# Minibinder design against a Rhodobacterales glutathione S-transferase

This site on a Rhodobacterales glutathione S-transferase mixes hydrophobic side chains with acidic and basic ones, spread over helices and loops. A binder has to cover the nonpolar surface without burying charges that have no partner. The structures described here are computed, not measured, as is every verdict on whether binding rises, falls or holds.

Target sequence: MTADLTLYHAPDFASSIIRLALEELALPYQIAAMNPEAGDLISPAYRAINPLGLIPAMTTPDGPMFETAAILLWLVDRTGSLGPGPSDPDRAAFLSWLFFTSNTLHTTMMQLIHPERPGGEAVAPAVAAQAFEALNVQAGQLEAMITSRAPAWLSPLEPGVMGHYIGIVLRWAIMLPEDPALRFSLRPFPALTAVLAAHEARPAALRVAAADGLGPTPFTNPRL

Starting minibinder, 63 residues: VTEEEEEEIRRLARRNGLYLIMVKRLRRYRRDGGDDDDEDELKELLRILRNFDNNNIYYYYII

This is the structural model for those sequences.
């Protein structure tokens, strides 16, 4: 059985989110190792796969794909696992929160880490402070949603692509800000913490953590 | 590495999409007390970053 999936991957980049899902699904896949330091992301060969020059990208039988949320949704719909399919109950809520994760949570985390990008260095401190505040509001929205809905697709009882995506995004927000006052903390969010603790303890997550150098508790106690 | 070199590394890494790699190397360098191997990796990163900047290679959208 040959692998029909090739993941374009650098460790602890957003492709680790996809790798978590692939390992949990037990799907065969190949790694196309990308070295950003060598310029691999700007090469013409890579730009033919992802014209944006970003990670992740994945080649599939349906063609090449990019955007983390698109790839995760494709995996859910192709396999019927790690999230509700198009005909399943709660699909509408899953889609809403998947795109919240992609459009709102991930984007806010990027503003926290790269506060100079929206308006340059002069406004970067204000952007970082607002992004930190916004990220805490958004984590609270996830906490309230988990507590009130108890969704199967973001649960400590079973793995899901939402847990993988949120886990990695918040891992970066905990680890990457150089100012300790701007580092995100899971402490105010016990329901979210329980979901992420369960996800990181799974055998598939431990394999990815070992392969990608994420440490033994990549979400709840991330370390560089 | 000097303080000036560290600041240059930070600025160029943010601009060229290598921020994650930079943070990992810089924290290891500081944790290990400026070990020669860690310093060599930081100096190599600086060389690479200067080359990206000289060729106007920018990655503003990474992760």
């Amino acid at each position: 059985m040959t692998a029909d999936l090739t993941l374009y991957h650098a460790p602890d980049f957003a492709s680790s989110i996809i790798r978590l899902a692939l390992e949990e699904l037990a799907l065969p896949y190949q790694i196309a190792a990308m070295n950003p330091e060598a310029g691999d992301l700007i090469s013409p060969a890579y730009r033919a796969i992802n014209p944006l020059g970003l990670i992740p990208a994945m080649t599939t039988p349906d063609g090449p794909m990019f955007e983390t949320a698109a790839i995760l949704l494709w995996l859910v719909d192709r396999t019927g696992s790690l999230g509700p399919g198009p005909s399943d109950p709660d699909r509408a809520a899953f889609l809403s929160w998947l795109f919240f994760t992609s459009n709102t949570l991930h984007t806010t985390m990027m503003q926290l880490i790269h506060p100079e990008r929206p308006g340059g260095e002069a406004v970067a401190p204000a952007v970082a402070a607002q992004a930190f505040e916004a990220l805490n509001v958004q984590a609270g929205q996830l906490e309230a949603m988990i507590t009130s809905r108890a969704p199967a697709w973001l649960s400590p009882l079973e793995p899901g692509v939402m847990g993988h995506y949120i886990g990695i995004v918040l891992r970066w927000a905990i680890m990457l800000p150089e100012d300790p006052a701007l580092r995100f903390s899971l402490r105010p969010f016990p329901a979210l913490t329980a979901v992420l603790a369960a996800h990181e303890a799974r055998p598939a997550a431990l394999r990815v953590a070992a392969a990608d150098g994420l440490g033994p508790t990549p979400f709840t106690n991330p370390r560089l | 590495v000097t303080e000036e070199e560290e600041e240059e590394i930070r600025r160029l890494a943010r601009r060229n999409g290598l921020y994650l790699i930079m943070v990992k190397r810089l924290r290891r360098y500081r944790r290990d007390g400026g070990d020669d191997d860690d310093e060599d990796e930081l100096k190599e990163l600086l060389r690479i970053l200067r080359n990206f900047d000289n060729n106007n290679i920018y990655y503003y959208y990474i992760i």

Each design modifies the running best, initially the starting sequence. All substitutions are in the binder.

1. Y19L and V23A alter helix 2. Y19 lies against target I113 and H114 and hydrogen-bonds to the backbone of target L176, a residue that V23 also touches. Computed binding drops sharply. No reliable complex emerges. Leucine cannot supply tyrosine's hydrogen bond and alanine covers less surface, so either loss could be responsible.

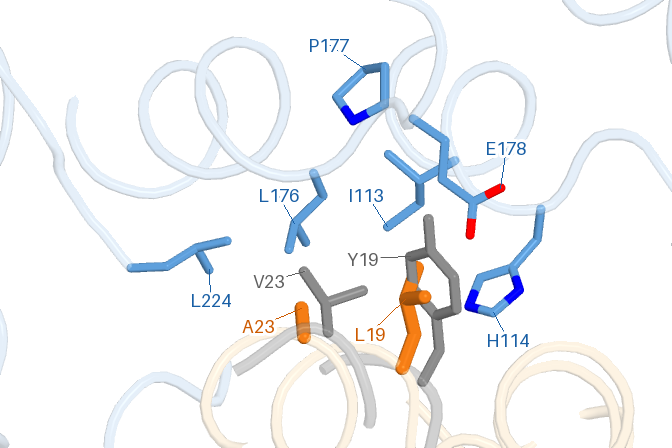
Y19L and V23A near target I113, H114 and L176, with old side chains gray, new ones orange and target residues blue. Dashes in these pictures mark polar contacts in a single prediction; a bond that most other predictions lack is treated as absent in the text.

2. L18I, R25Q, L26A and I63L come together. L18 rests on target P36 and E37, and R25 forms a salt bridge with that glutamate, while L26 and I63 only graze the target. Computed binding goes far down, and the binder's placement becomes uncertain. Losing the charge pair or adding a β-branched side chain to helix 2 may explain this.

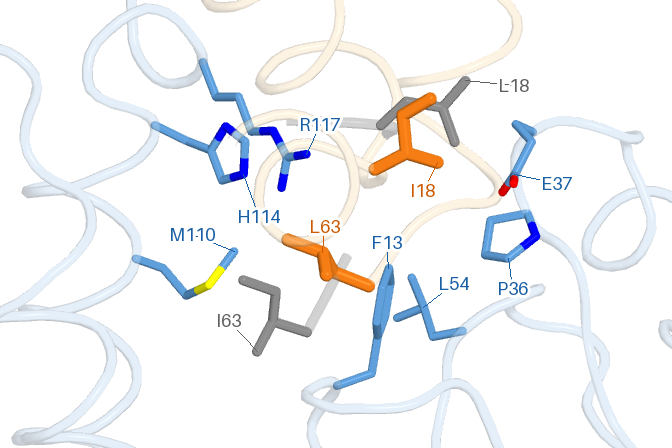
I63L and L18I with target P36, E37, L54 and M110.

3. R10L replaces a helix 1 arginine salt-bridged to target E178, and I63E puts an acid at the loosely engaged C-terminus. Computed binding goes down. L10 still touches target E178, and E63 meets target M110. Binder R27 and R30 now pair with the same glutamate, apparently without offsetting the lost bridge or the cost of a charge beside methionine.

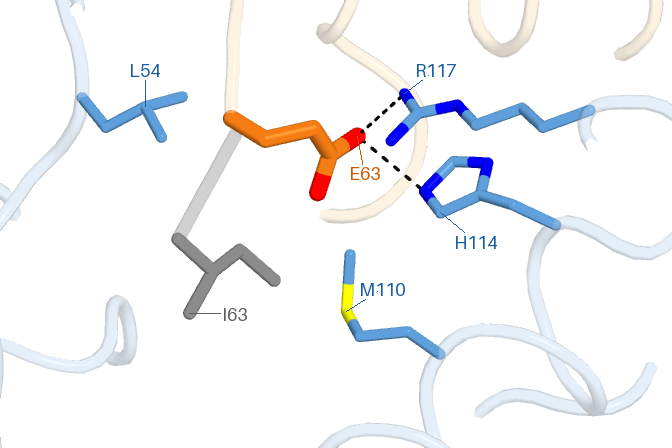
I63E near target M110, H114 and R117, with the old binder laid onto the new pose.

4. This design combines L18I, K24W, L45Y and I48H. K24 forms a salt bridge with target D12 and touches target L224; the other three all contact target E37. The result is a large fall in computed binding. With no dependable model, the missing bridge and crowding by larger rings are only possible causes.

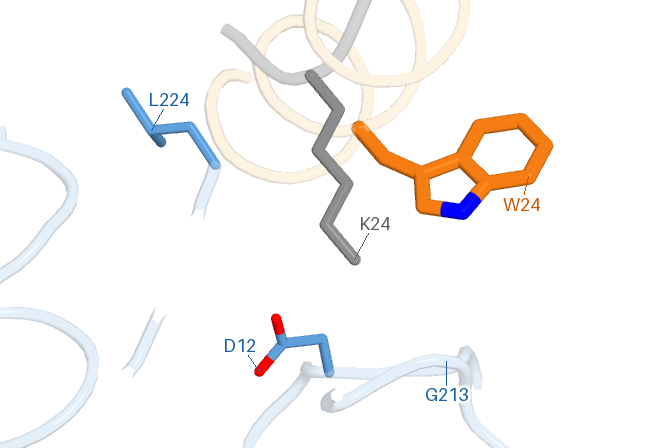
K24W with target D12, G213 and L224.

5. M22H and V23L change neighbours in helix 2, where M22 brushes target E178 and V23 sits against target L176. Computed binding falls steeply, leaving no trustworthy bound structure. Both a smaller and a larger residue at position 23 have now accompanied losses, which suggests a tight fit, although neither is tested alone.

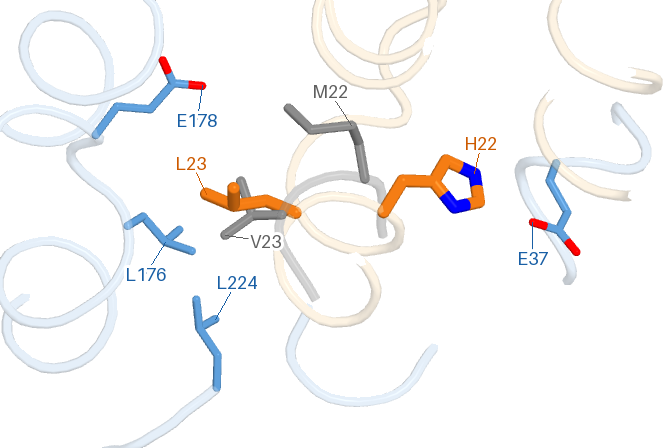
V23L and M22H with target E37, L176 and E178.

6. L49V changes a helix 3 residue with no lasting target contact, and Y60R changes a tail residue whose backbone hydrogen-bonds to target R117. Computed binding goes up, and this becomes the running best. R60 only skims target R117, but binder Y59 gains a hydrogen bond to the target G39 backbone, and binder Y19 settles against target L176. The benefit may come indirectly, through a shift in how the binder sits.

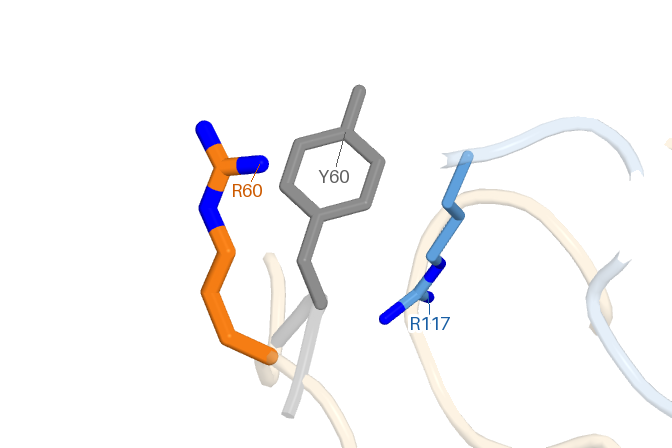
Y60R beside target R117.

7. L20F, I21V, F52Y and I57V vary hydrophobic contacts. L20 touches target D12 and L176, I21 and F52 touch target E37, and I57 touches target I42. Computed binding is much lower. F20 reaches additional residues and Y52 hydrogen-bonds to the target backbone, but binder R14, Y19 and K24 each lose a contact. The bulkier ring at position 20 may displace these neighbours.

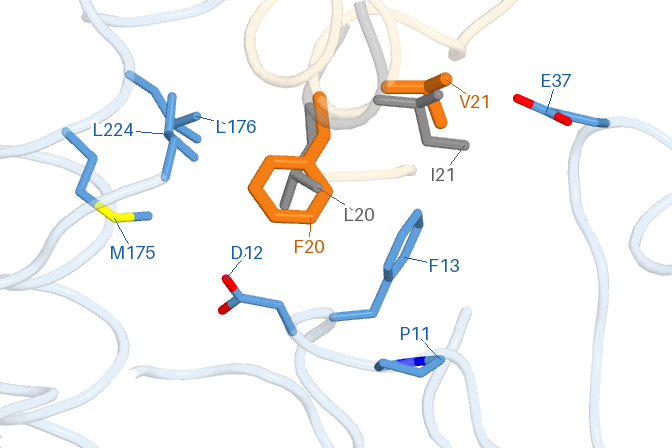
L20F and I21V with target D12, F13, E37 and L176.

8. R27F and I63R affect separate patches. R27 hydrogen-bonds to the backbone of target M175, L176 and P177; in the running best, I63 lies against target M110 and W172. Computed binding declines heavily. F27 keeps only a contact with target L224, while R63 relocates to form a salt bridge with target E67. The lost hydrogen bonds and the vacated hydrophobic patch are both plausible causes.

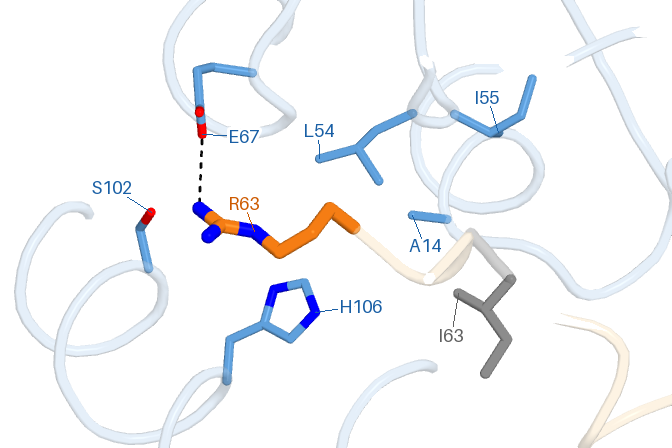
I63R near target L54, I55 and E67, with the old binder laid onto the new pose.

9. R27Y alone replaces that backbone-bonding arginine, which also sits near the like charge of target R183. Computed binding is essentially unchanged, and the running best keeps R27. Y27 rests on target L224 without the hydrogen bonds, perhaps compensated by reduced repulsion. This tolerance of a ring makes I63R the likelier problem in design 8.

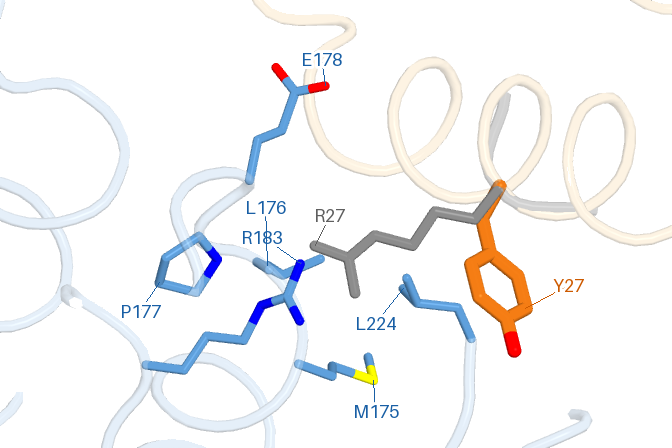
R27Y with target M175, P177, R183 and L224.

10. Y19V, L20P, I62K and I63V span helix 2 and the tail. Y19 and L20 both contact target L176, I62 covers target F13, L41 and L54, and I63 meets target M110 and W172. A large drop in computed binding follows, with no well-defined complex. Proline probably disrupts the helix, and lysine seems poorly matched to a nonpolar patch, but the effects cannot be separated.

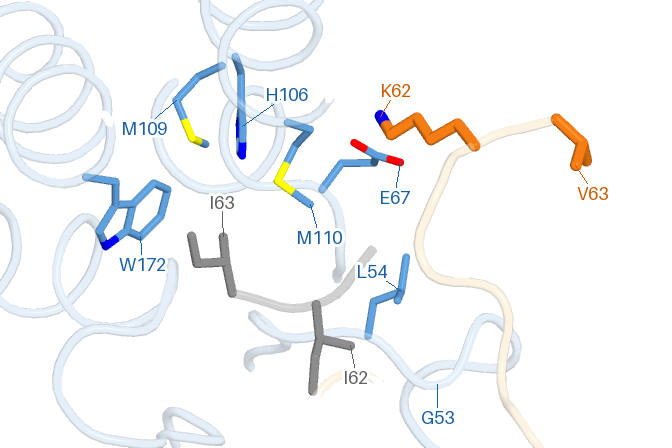
I63V and I62K near target L54, M110 and W172, with the variant laid onto the earlier design's pose.

11. The substitutions are R15Q, K24Q, R27Y and I48V. R15 grazes target R117, K24 pairs with target D12, R27 bonds to the target backbone, and I48 touches target E37. Computed binding goes down greatly, and the binder cannot be placed reliably. Since R27Y is tolerated alone, suspicion falls on the others, particularly K24Q, which removes the same charge as design 4.

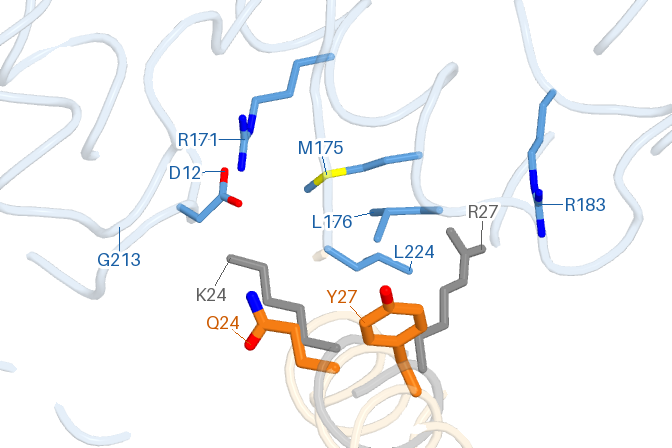
R27Y and K24Q with target D12, R171, R183 and L224.

12. N16T changes a helix 1 residue in marginal contact with target R117. Computed binding rises, so T16 joins the running best. Threonine remains just as peripheral, while binder Y61 gains a contact with target H114. The local contacts do not explain the improvement.

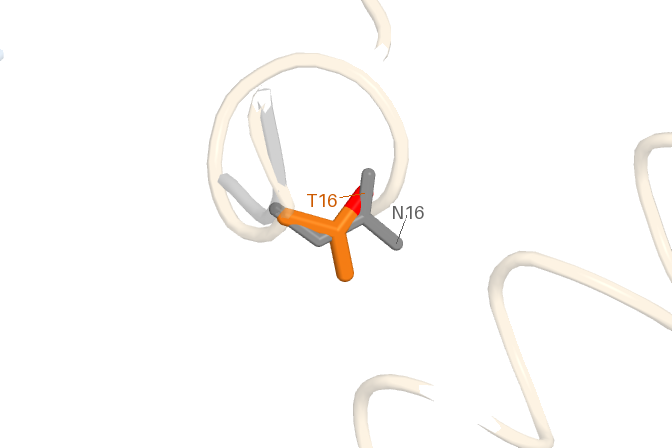
N16T, with no target residue close enough to be drawn.

13. R25K, N56E, I62L and I63L are made together. R25 pairs with target E37, N56 has no stable target contact, I62 touches target F13 and L41, and I63 touches target M110, I113 and W172. Computed binding increases, and all four are carried forward. K25 preserves the salt bridge and E56 stays off the interface. L62 adds a hydrogen bond from its backbone to target R117, and L63 nestles among target F13, M109, W172 and L176. A better-fitting tail is a plausible reason, though no substitution is isolated.

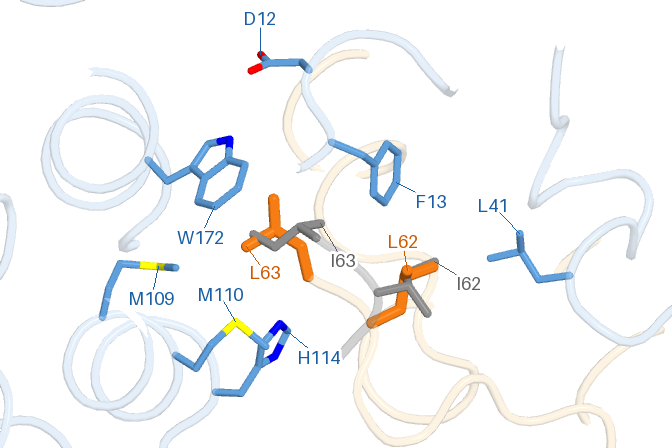
I63L and I62L with target F13, L41, M109 and W172.

14. R14Q, K24R, R27Q and I57V mainly vary basic residues. R14 bridges target E116 and E178 and bonds to the target I113 backbone. K24 pairs with target D12, R27 bonds to the target backbone, and I57 rests on target I42. Computed binding plunges, and no credible arrangement is found. Losing the R14 salt bridges is a likely contributor, though the other changes may matter too.

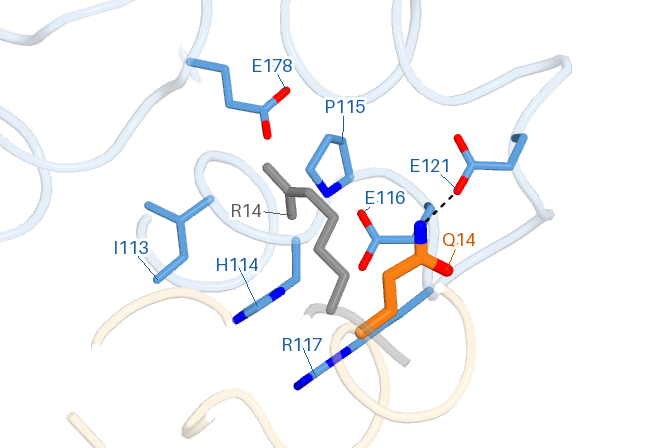
R14Q with target I113, E116 and E178.

15. I9A shortens a helix 1 side chain that makes no consistent target contact. Computed binding goes down by a wide margin. A9 also stays clear of the target, yet binder K25 loses its salt bridge, I21 its contact with target P36, and L62 its bond to target R117. Isoleucine may support the fold that positions these residues.

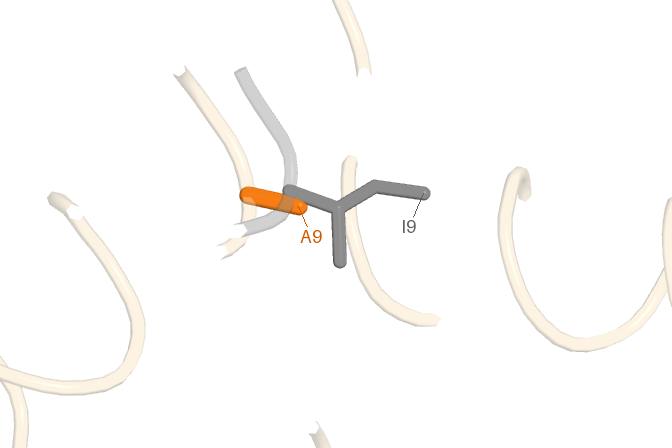
I9A, with no target residue near enough to show.

Design 13 is the overall best, with predicted binding far above that of the start. It carries N16T, R25K, L49V, N56E, Y60R, I62L and I63L.

Final sequence: VTEEEEEEIRRLARRTGLYLIMVKKLRRYRRDGGDDDDEDELKELLRIVRNFDNNEIYYRYLL

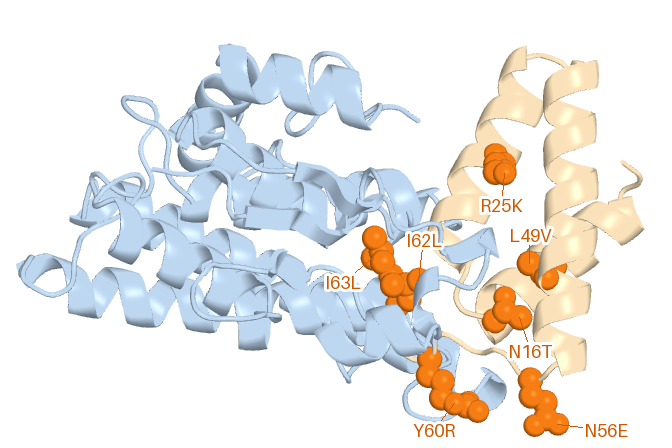
The whole final complex, with the target pale blue, the binder pale orange and side chains that differ from the start as orange spheres.

The predictions favor a binder that meets the target's acids with basic side chains: R10 and R14 at target E178, R14 also at target E116, K24 at target D12, and lysine or arginine at position 25 for target E37. Binder Y19 supplies a ring and a hydrogen bond to the target backbone, while aliphatic L18, L20, I21 and V23 cover target F13, P36 and L176. In the tail, I57 and Y59 cover target I42, and the favored design has leucines at 62 and 63 against the target's hydrophobic surface around F13 and W172. Binder position 27 accepts arginine or tyrosine.

The predictions argue against cutting binder I9 down to alanine, even though it lies outside the interface. Less certainly, because these changes come in combinations, they also disfavor removing the salt bridges, placing charges at 62 or 63, and resizing the helix 2 side chains at 19, 20 and 23.